Designing an antibody Fv against Arabidopsis RPN3A

The target is 26S proteasome non-ATPase regulatory subunit 3 homolog A (RPN3A) from Arabidopsis thaliana.

Target sequence: CRYLFYLGKIRTIQLEYTDAKESLLQAARKAPIAALGFRIQCNKWAILVRLLLGEIPERSIFTQKGMEKALRPYFELTNAVRIGDLELFRTVQEKFLDTFAQDRTHNLIVRLRHNVIRTGLRNISISYSRISLPDVAKKLRLNSENPVADAESIVAKAIRDGAIDATIDHKNGCMVSKETGD

Starting antibody, with each chain numbered sequentially: VH: EVQLVESGGGLVQPGGSLRLSCAASGFTFSSYWMNWVRQAPGKGLEWVSTISGSGGDTYYADSVKGRFTISRDNSKNTLYLQMNSLRAEDTAVYYCAKGDYEWSDAFDIWGQGTMVTVSS VL: DIQMTQSPSSLSASVGDRVTITCRASQSISDYLNWYQQKPGKAPKLLIYAASSLQSGVPSRFSGSGSGTDFTLTISSLQPEDFATYYCQQSYDTPTFGQGTRLEIK

In silico complex, binder last:
């Protein structure tokens, strides 16, 4: 069990998330029921790896007997990613700063910012055929010095990466989606 | 004992305004996201609005967006719903509901509701 | 918005019967599905969360199952106090409820 856990952590650091996921889930399944602390750590890292893969872990993972309190920081993190709200994501990171530092997951959690943005933009692109860049910035909860400029940069990158099927109407300052929820 | 008590309902004309309150006790109010859910007479449940524990994040159903404002005062353990530009279809019992820590949770504690009637 | 469709809309049953109510989501919601009971003139009461987890204080004759799009609430042996309206609710995204299933005494 401990070997599988450390292998999963090594694979996570190496950005081999699919292999990491399998090792961490197997470690959790094979651990004795009495080894609650170890099982909690396996679940924390498995949740994080699944989020990095773009998956949303099941709600029931967070309500496993004896684990609800310990997994709550990772449940709130999961919700921020699922909703796609950057301000909520920042708030969760601040709220549980000590927990993520103690777990040694902080640097990996910072990587989830990309996933939060993609979820937020995906939800916007499905919901609106046309939306102004100021409204995109508002919906993503961008709190930078120039949130409209950040929204334009974020949308442009998402289009280049193929994460959304849209164009930018620069004359009118809008994102024009080709993938409405029809 | 965890308890939610709504107040502020009543009869109001279309286009009018009303402010609902929900007094909370028996739990650390600021730690939990709070919700408004309504039920028109003889109809099912409809989620109306959600607010984060700090009050920094608010969410609204499309049917009320731009007309209703959810807010909270954590020093008074009170949740509010400001309802403006009321319509006949807003007629309902309005429930205050607590999730475990956000809207993605189940609503584990509900108030008894306050009736809002919008009629000329 | 994720639409939740319950079946049946109403049901007549006798004390002691096994009762099954279904709920279908318009898209996958994993296991982010809750069940509520509501009696006339009362607030809803949470029965089941996370599709299959029994809320504290709820009798064990209530059970939930399902994942993805199809969910079931089961009452294994109906009691007189179980006659009520039942709602499913998804918590994957912006909360939405099913239209309700009214369970009546036969």
């Amino acid at each position: 069990c401990r070997y599988l856990f450390y292998l999963g952590k090594i694979r996570t650091i190496q950005l081999e998330y699919t292999d990491a996921k399998e090792s961490l889930l197997q470690a959790a399944r094979k651990a004795p029921i009495a080894a609650l602390g170890f099982r909690i750590q396996c679940n924390k890292w498995a949740i994080l790896v699944r989020l990095l893969l773009g998956e949303i872990p099941e709600r029931s993972i967070f309500t496993q007997k004896g684990m609800e309190k310990a997994l709550r920081p990772y449940f709130e993190l999961t919700n921020a990613v699922r909703i796609g709200d950057l301000e909520l994501f920042r708030t969760v990171q601040e709220k549980f700063l000590d927990t993520f530092a103690q777990d040694r997951t902080h640097n990996l959690i910072v990587r989830l910012r990309h996933n939060v943005i993609r979820t937020g933009l995906r939800n916007i692109s499905i919901s609106y055929s046309r939306i102004s860049l100021p409204d995109v910035a508002k919906k993503l909860r961008l709190n930078s010095e120039n949130p409209v400029a950040d929204a334009e940069s974020i949308v442009a990158k998402a289009i280049r990466d193929g994460a959304i099927d849209a164009t930018i109407d620069h004359k009118n300052g809008c994102m024009v989606s080709k993938e409405t929820g029809d | 004992e965890v308890q939610l008590v709504e107040s502020g309902g009543g009869l109001v004309q279309p286009g009018g305004s009303l402010r609902l309150s929900c007094a909370a006790s028996g739990f650390t109010f600021s730690s939990y996201w709070m919700n408004w859910v309504r039920q028109a007479p003889g109809k099912g449940l409809e989620w109306v609005s959600t607010i984060s524990g700090s009050g920094g994040d608010t969410y609204y159903a499309d049917s009320v967006k731009g007309r209703f404002t959810i807010s909270r005062d954590n020093s008074k353990n009170t949740l509010y719903l400001q309802m403006n530009s009321l319509r006949a279809e807003d007629t309902a019992v309005y429930y205050c509901a607590k999730g475990d820590y956000e809207w993605s949770d189940a609503f584990d504690i509900w108030g008894q509701g306050t009736m809002v009637t919008v009629s000329s | 918005d994720i639409q939740m469709t319950q079946s049946p809309s109403s049901l007549s049953a006798s004390v002691g019967d096994r009762v099954t109510i279904t709920c279908r989501a318009s898209q996958s919601i994993s296991d982010y599905l809750n069940w509520y009971q509501q009696k006339p003139g009362k607030a809803p009461k949470l029965l089941i969360y996370a599709a299959s987890s029994l809320q504290s204080g709820v009798p064990s004759r209530f059970s939930g199952s399902g994942s993805g799009t199809d969910f079931t609430l089961t009452i294994s042996s109906l009691q007189p106090e179980d006659f009520a309206t039942y709602y499913c609710q998804q918590s994957y995204d912006t909360p939405t409820f099913g239209q309700g299933t009214r369970l009546e005494i036969k």

All structures and binding outcomes here are computed, and none has been checked by experiment.

Is binding gained or reduced with heavy-chain Gly56 to Ser and Asp57 to Arg, both in CDR-H2? Probably reduced, according to the prediction. Neither the starting antibody nor this variant settles into a reliable pose, so there are no contacts to explain the difference. The starting design remains the current lead.

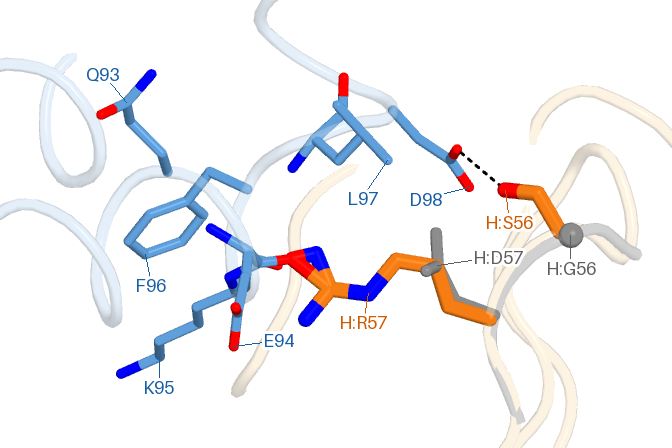
Heavy-chain Gly56 to Ser and Asp57 to Arg near target Gln93 to Asp98, with the old binder laid onto the new pose, old side chains in gray, new ones in orange and target residues in blue. Each close-up shows one of several predicted models, with close polar atoms joined by dashes; the text follows the consensus of the predictions, so the two can differ.

What do heavy-chain Gly56 to Asp and, in CDR-H3, Glu102 to Tyr do to complex formation? The prediction is that it is probably disfavoured. The antibody's placement is still too uncertain to offer a structural reason, and both substitutions are dropped.

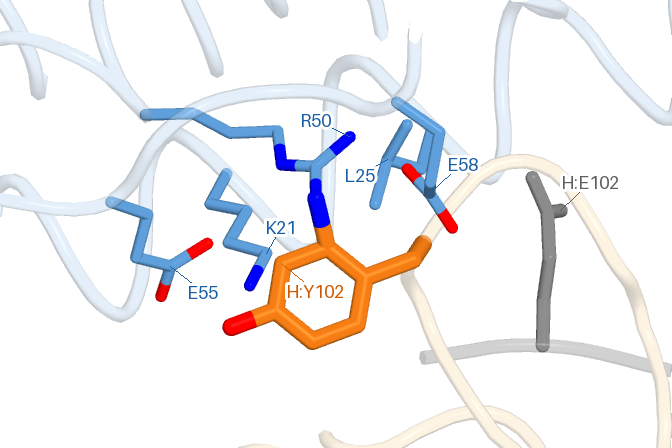
Heavy-chain Glu102 to Tyr, with the old binder overlaid on the new pose, near target Lys21, Leu25, Arg50, Glu55 and Glu58.

Is it true that heavy-chain Asp57 to Ser would leave binding unaffected? No, predicted binding rises sharply. A well-defined pose appears, in which heavy-chain Ser57 hydrogen bonds to target Asp85. An aspartate here would presumably repel that carboxylate, whereas a small, neutral hydroxyl can donate a hydrogen bond to it. Arginine also removes the negative charge, yet brings no benefit in the first trial, so size may matter too, although the second substitution there clouds the comparison. The Ser57 design becomes the current lead.

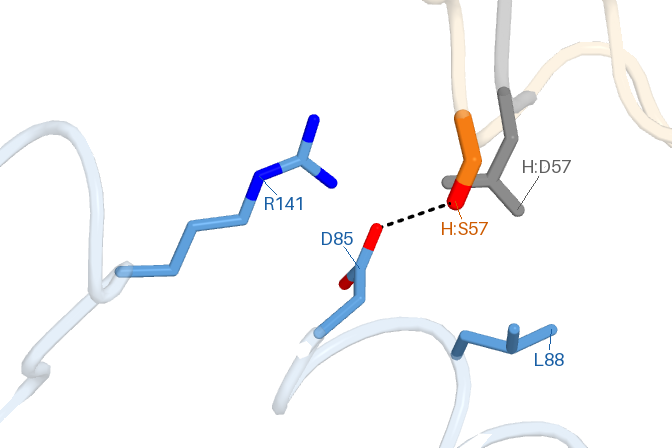
Heavy-chain Asp57 to Ser with target Asp85, Leu88 and Arg141.

Does the antibody bind better with heavy-chain Gly53 to Tyr and Gly56 to Asp? No, it is predicted to bind about the same. In CDR-H2, Gly53 has no stable contact, while the tyrosine rests against target Thr91. Heavy-chain Asp56 keeps the glycine's backbone hydrogen bond to target Arg141 but brings a negative charge close to target Glu87. Elsewhere, heavy-chain Lys65 gains a hydrogen bond to target Tyr128 while approaching the like charge of target Lys139. The gains and penalties may cancel, and the current lead stands.

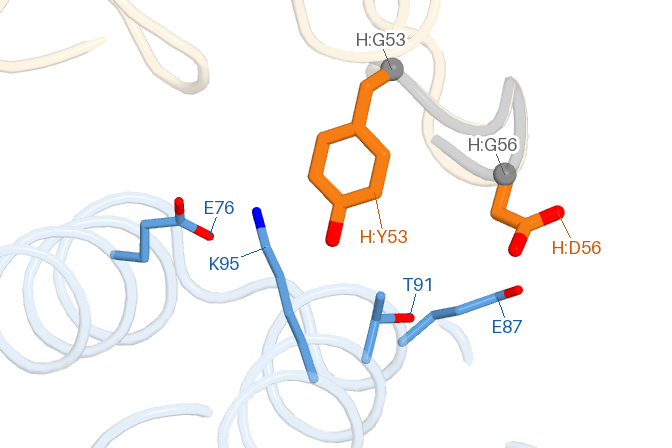
Heavy-chain Gly53 to Tyr and Gly56 to Asp with target Glu76, Glu87, Thr91 and Lys95.

Where does the pair of heavy-chain Trp33 to Tyr and Gly56 to Asp belong: stronger binder, weaker binder or no change? A far weaker binder, by prediction. Trp33, in CDR-H1, lies against target Leu88 in the current lead, and the variant has no dependable pose at all. Since Asp56 is tolerated in the previous trial, suspicion falls on the loss of the broad indole ring, which may cover the leucine better than a smaller phenol can. That substitution is not tested alone, however. Neither is kept.

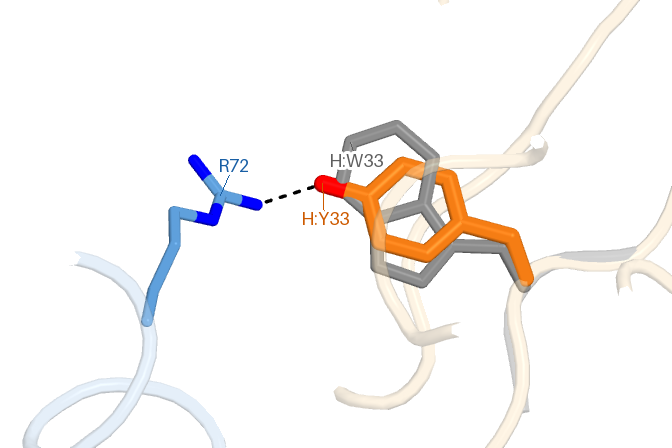
Heavy-chain Trp33 to Tyr near target Arg72, with the old binder overlaid on the new pose.

Would heavy-chain Gly56 to Asp and Trp103 to Tyr tighten or loosen the grip on the target? Neither, the prediction suggests. Trp103, in CDR-H3, sits against target Ile83. The tyrosine keeps that contact, reaches target Phe75, and hydrogen bonds to target Asn79 and Arg82. Meanwhile, heavy-chain Asp56 only grazes target Arg141, and heavy-chain Ser57 loses its bond to target Asp85. Richer contacts at one position need not improve the whole interface, and the current lead is retained.

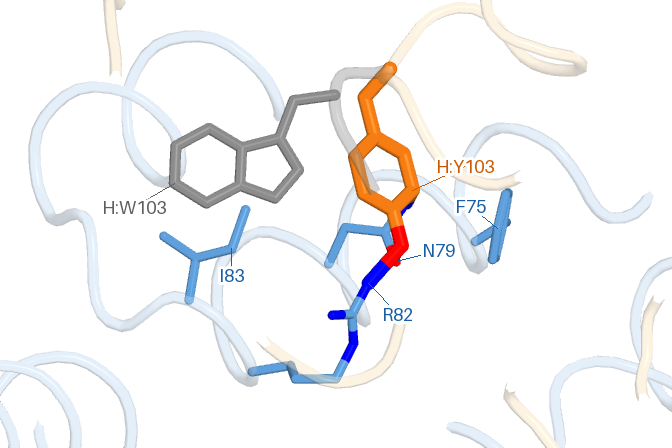
Heavy-chain Trp103 to Tyr with target Phe75, Asn79, Arg82 and Ile83.

Is binding gained or reduced with heavy-chain Gly56 to Asp and light-chain Asn34 to Asp? Neither; predicted binding is essentially unchanged. Asn34, in CDR-L1, has no lasting contact, and its replacement forms a salt bridge with target Arg59. But heavy-chain Asp56 again sits near target Glu87, a repulsion that could offset the new attraction. Both substitutions are set aside.

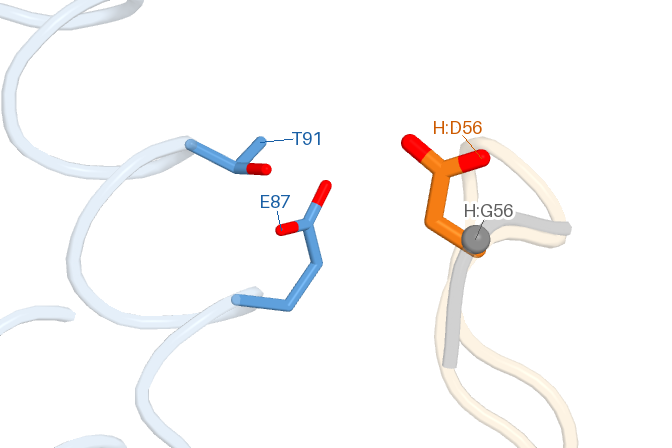
Heavy-chain Gly56 to Asp with target Glu87 and Thr91.

How does complex formation respond to heavy-chain Gly56 to Asp and, in the framework, Lys65 to Glu? It is predicted to be disfavoured. Lys65 has no consistent partner, and the glutamate merely brushes target Lys139. Heavy-chain Asp56 lies near target Glu87 and gives up the backbone bond to target Arg141, while heavy-chain Ser57 lets go of target Asp85. These CDR-H2 losses may outweigh the salt bridges that CDR-H3 gains with target Arg59 and Lys95. The current lead stays.

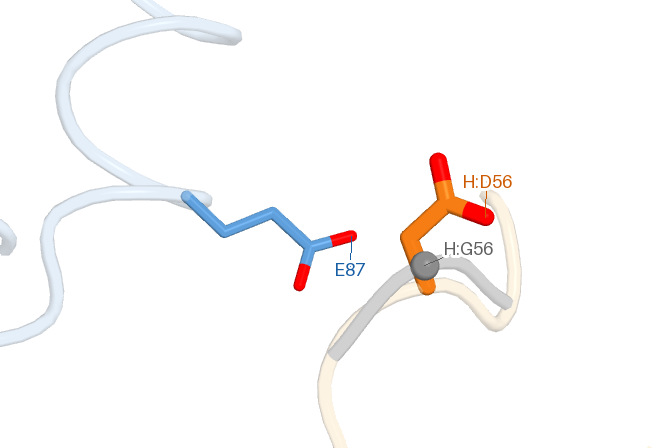
Heavy-chain Gly56 to Asp beside target Glu87.

Is it true that heavy-chain Ser31 to Asp, Gly56 to Asp and Lys65 to Glu, together with light-chain Asp93 to Tyr and Thr94 to Phe, would leave binding unaffected? No, computed binding rises greatly. The old CDR-L3 residues have no firm contact, but light-chain Tyr93 and Phe94 both settle against target Ile83, and the tyrosine also meets target Asn123. The three new heavy-chain residues touch little or nothing. Elsewhere, heavy-chain Asp62 gains a hydrogen bond to target Tyr128 and light-chain Asp1 a backbone bond to target Ser127, while heavy-chain Ser57 loses its bond to target Asp85.

Covering the hydrophobic isoleucine with aromatic rings is a plausible source of the gain, especially as two of the heavy-chain substitutions fare worse as a pair. Still, no single substitution can be credited. All five pass into the current lead.

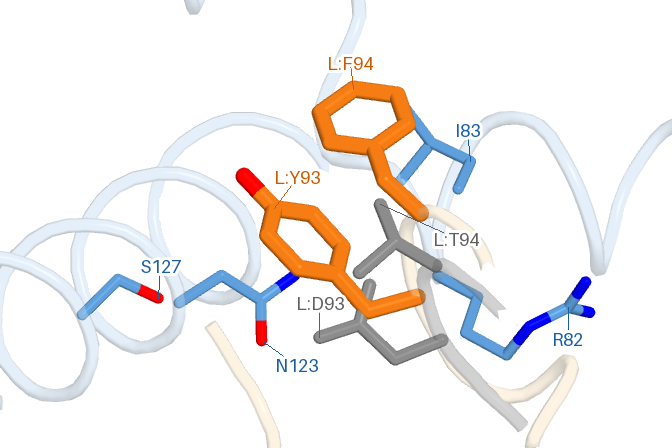
Light-chain Asp93 to Tyr and Thr94 to Phe with target Arg82, Ile83, Asn123 and Ser127.

Does the antibody bind better with heavy-chain Thr58 to Asp, light-chain Asp31 to Lys and light-chain Phe94 to Tyr? No, modelled binding is about the same. Light-chain Asp31, in CDR-L1, hydrogen bonds to target Ser60 and the backbone of target Arg59 and Ser60; lysine trades that network for a salt bridge with target Glu58. Light-chain Tyr94 only skims target Ile83, while heavy-chain position 58 goes from a faint touch on target Arg141 to a backbone hydrogen bond. It looks like an even exchange, and none of it is carried forward.

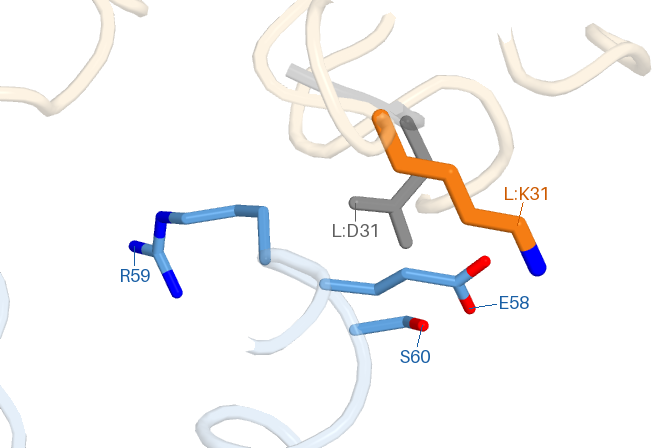
Light-chain Asp31 to Lys with target Glu58, Arg59 and Ser60.

Do heavy-chain Tyr101 to Arg, light-chain Gln27 to Met and light-chain Tyr93 to Val give a stronger binder, a weaker binder or no change? No real change is predicted. Heavy-chain Tyr101 contacts target Thr63 and hydrogen bonds to target Glu68, whereas the arginine lies against the like-charged target Arg72. Light-chain Met27 has less contact with target Ile126 than the glutamine does, and the shorter light-chain Val93 keeps target Asn123 but loses Ile83. New salt bridges, from heavy-chain Glu65 to target Lys139 and heavy-chain Asp100 to target Arg72, may compensate. The current lead holds.

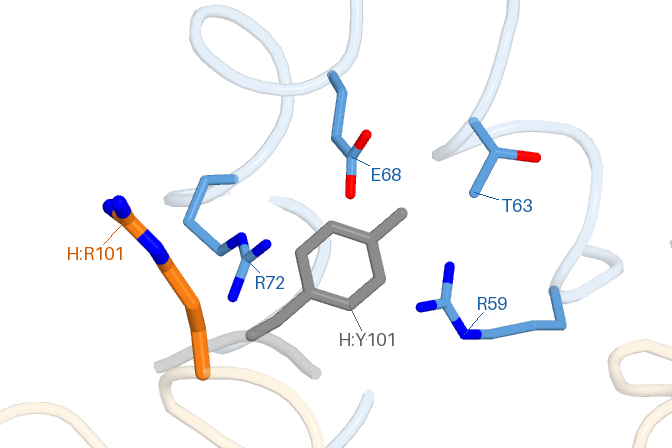
Heavy-chain Tyr101 to Arg with target Arg59, Thr63, Glu68 and Arg72.

Would heavy-chain Glu102 to Ser, Ser104 to Asp and Asp105 to Phe, all in CDR-H3, tighten or loosen the grip? They are predicted to tighten it. Glu102 forms a salt bridge with target Lys95 but also sits near the negative target Glu76; serine gives up the bridge and hydrogen bonds to that glutamate. The salt bridge with target Arg59 passes from heavy-chain Asp105 to the previously idle position 104, and Phe105 finds no regular partner. Relieving a repulsion while keeping the arginine paired is a reasonable explanation, though the effects are not separated. All three join the current lead.

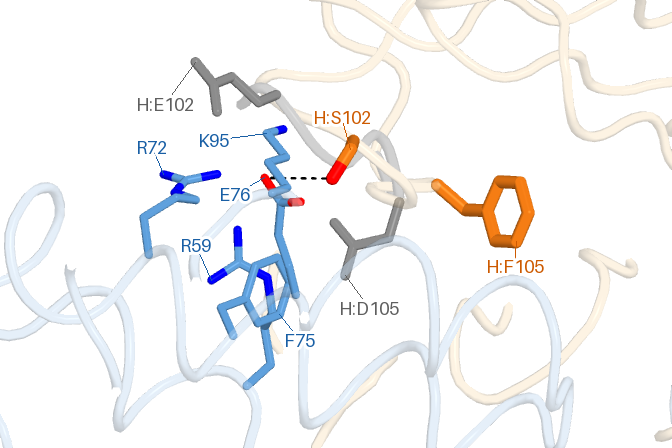
Heavy-chain Glu102 to Ser and Asp105 to Phe with target Arg59, Arg72, Phe75, Glu76 and Lys95.

What should we expect for complex formation with heavy-chain Tyr101 to Glu and light-chain Tyr93 to Phe? It is predicted to be largely unaffected. Light-chain Phe93 meets target Ile83 and Asn123 just as the tyrosine does, suggesting that the hydroxyl is dispensable. Heavy-chain Tyr101, which now leans on target Arg72, gives way to a negative charge near target Glu68. Gains elsewhere, including a salt bridge from heavy-chain Glu65 to target Lys138, may absorb that cost. Neither substitution is adopted.

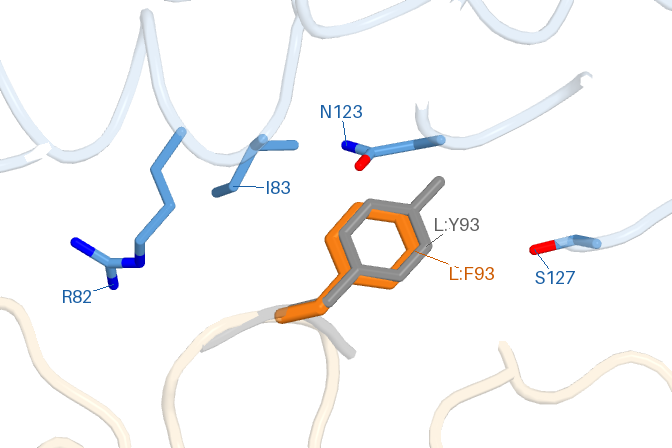
Light-chain Tyr93 to Phe with target Arg82, Ile83, Asn123 and Ser127.

Is it true that light-chain Ser91 to Glu would leave binding unaffected? Yes, in the prediction it is essentially unaffected. This CDR-L3 position holds target Arg82 through a backbone hydrogen bond both before and after, which may be why the side chain matters little. The current lead keeps its serine.

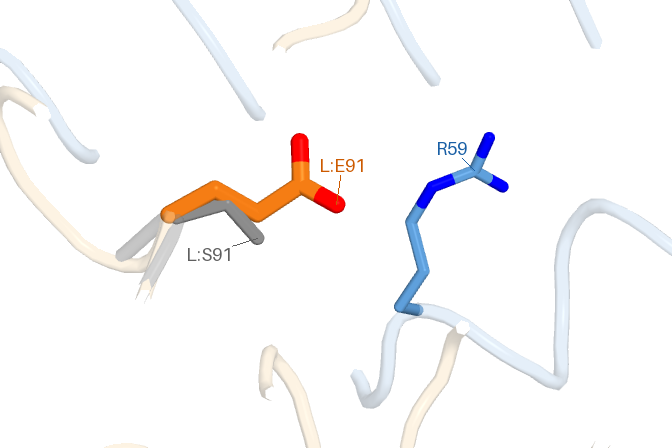
Light-chain Ser91 to Glu near target Arg59.

The best design overall comes from the twelfth trial, with a confidently modelled interface and far better predicted binding than the start. It carries heavy-chain Ser31 to Asp, Gly56 to Asp, Asp57 to Ser, Lys65 to Glu, Glu102 to Ser, Ser104 to Asp and Asp105 to Phe, plus light-chain Asp93 to Tyr and Thr94 to Phe.

Final sequence: VH: EVQLVESGGGLVQPGGSLRLSCAASGFTFSDYWMNWVRQAPGKGLEWVSTISGSGDSTYYADSVEGRFTISRDNSKNTLYLQMNSLRAEDTAVYYCAKGDYSWDFAFDIWGQGTMVTVSS VL: DIQMTQSPSSLSASVGDRVTITCRASQSISDYLNWYQQKPGKAPKLLIYAASSLQSGVPSRFSGSGSGTDFTLTISSLQPEDFATYYCQQSYYFPTFGQGTRLEIK

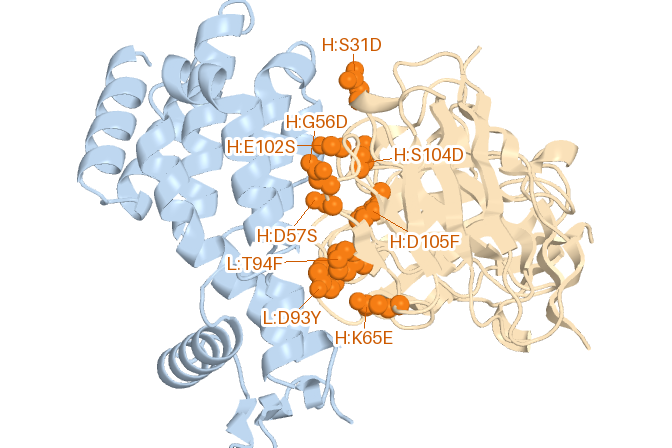
The final complex, with the target in pale blue, the antibody in pale orange and side chains that differ from the start as orange spheres.

What, then, does this target want? The predictions favor hydrophobic cover for target Ile83, supplied by heavy-chain Trp103 and light-chain Tyr93 and Phe94, with some latitude in the exact side chains. They favor tryptophan at heavy-chain 33, against target Leu88, and small, neutral hydrogen-bonding residues at heavy-chain 57 and 102, near target Asp85 and Glu76. They also place an acidic CDR-H3 residue beside target Arg59, while light-chain Asp31, Tyr32 and Tyr92 between them hold the target's Ile56 to Ser60 stretch and Arg82.

The same predictions caution against an acid at heavy-chain 57 and, less certainly, against an acid at heavy-chain 102 or a smaller ring at heavy-chain 33. They give little reward for a new salt bridge that displaces existing hydrogen bonds or arrives with a repulsion elsewhere.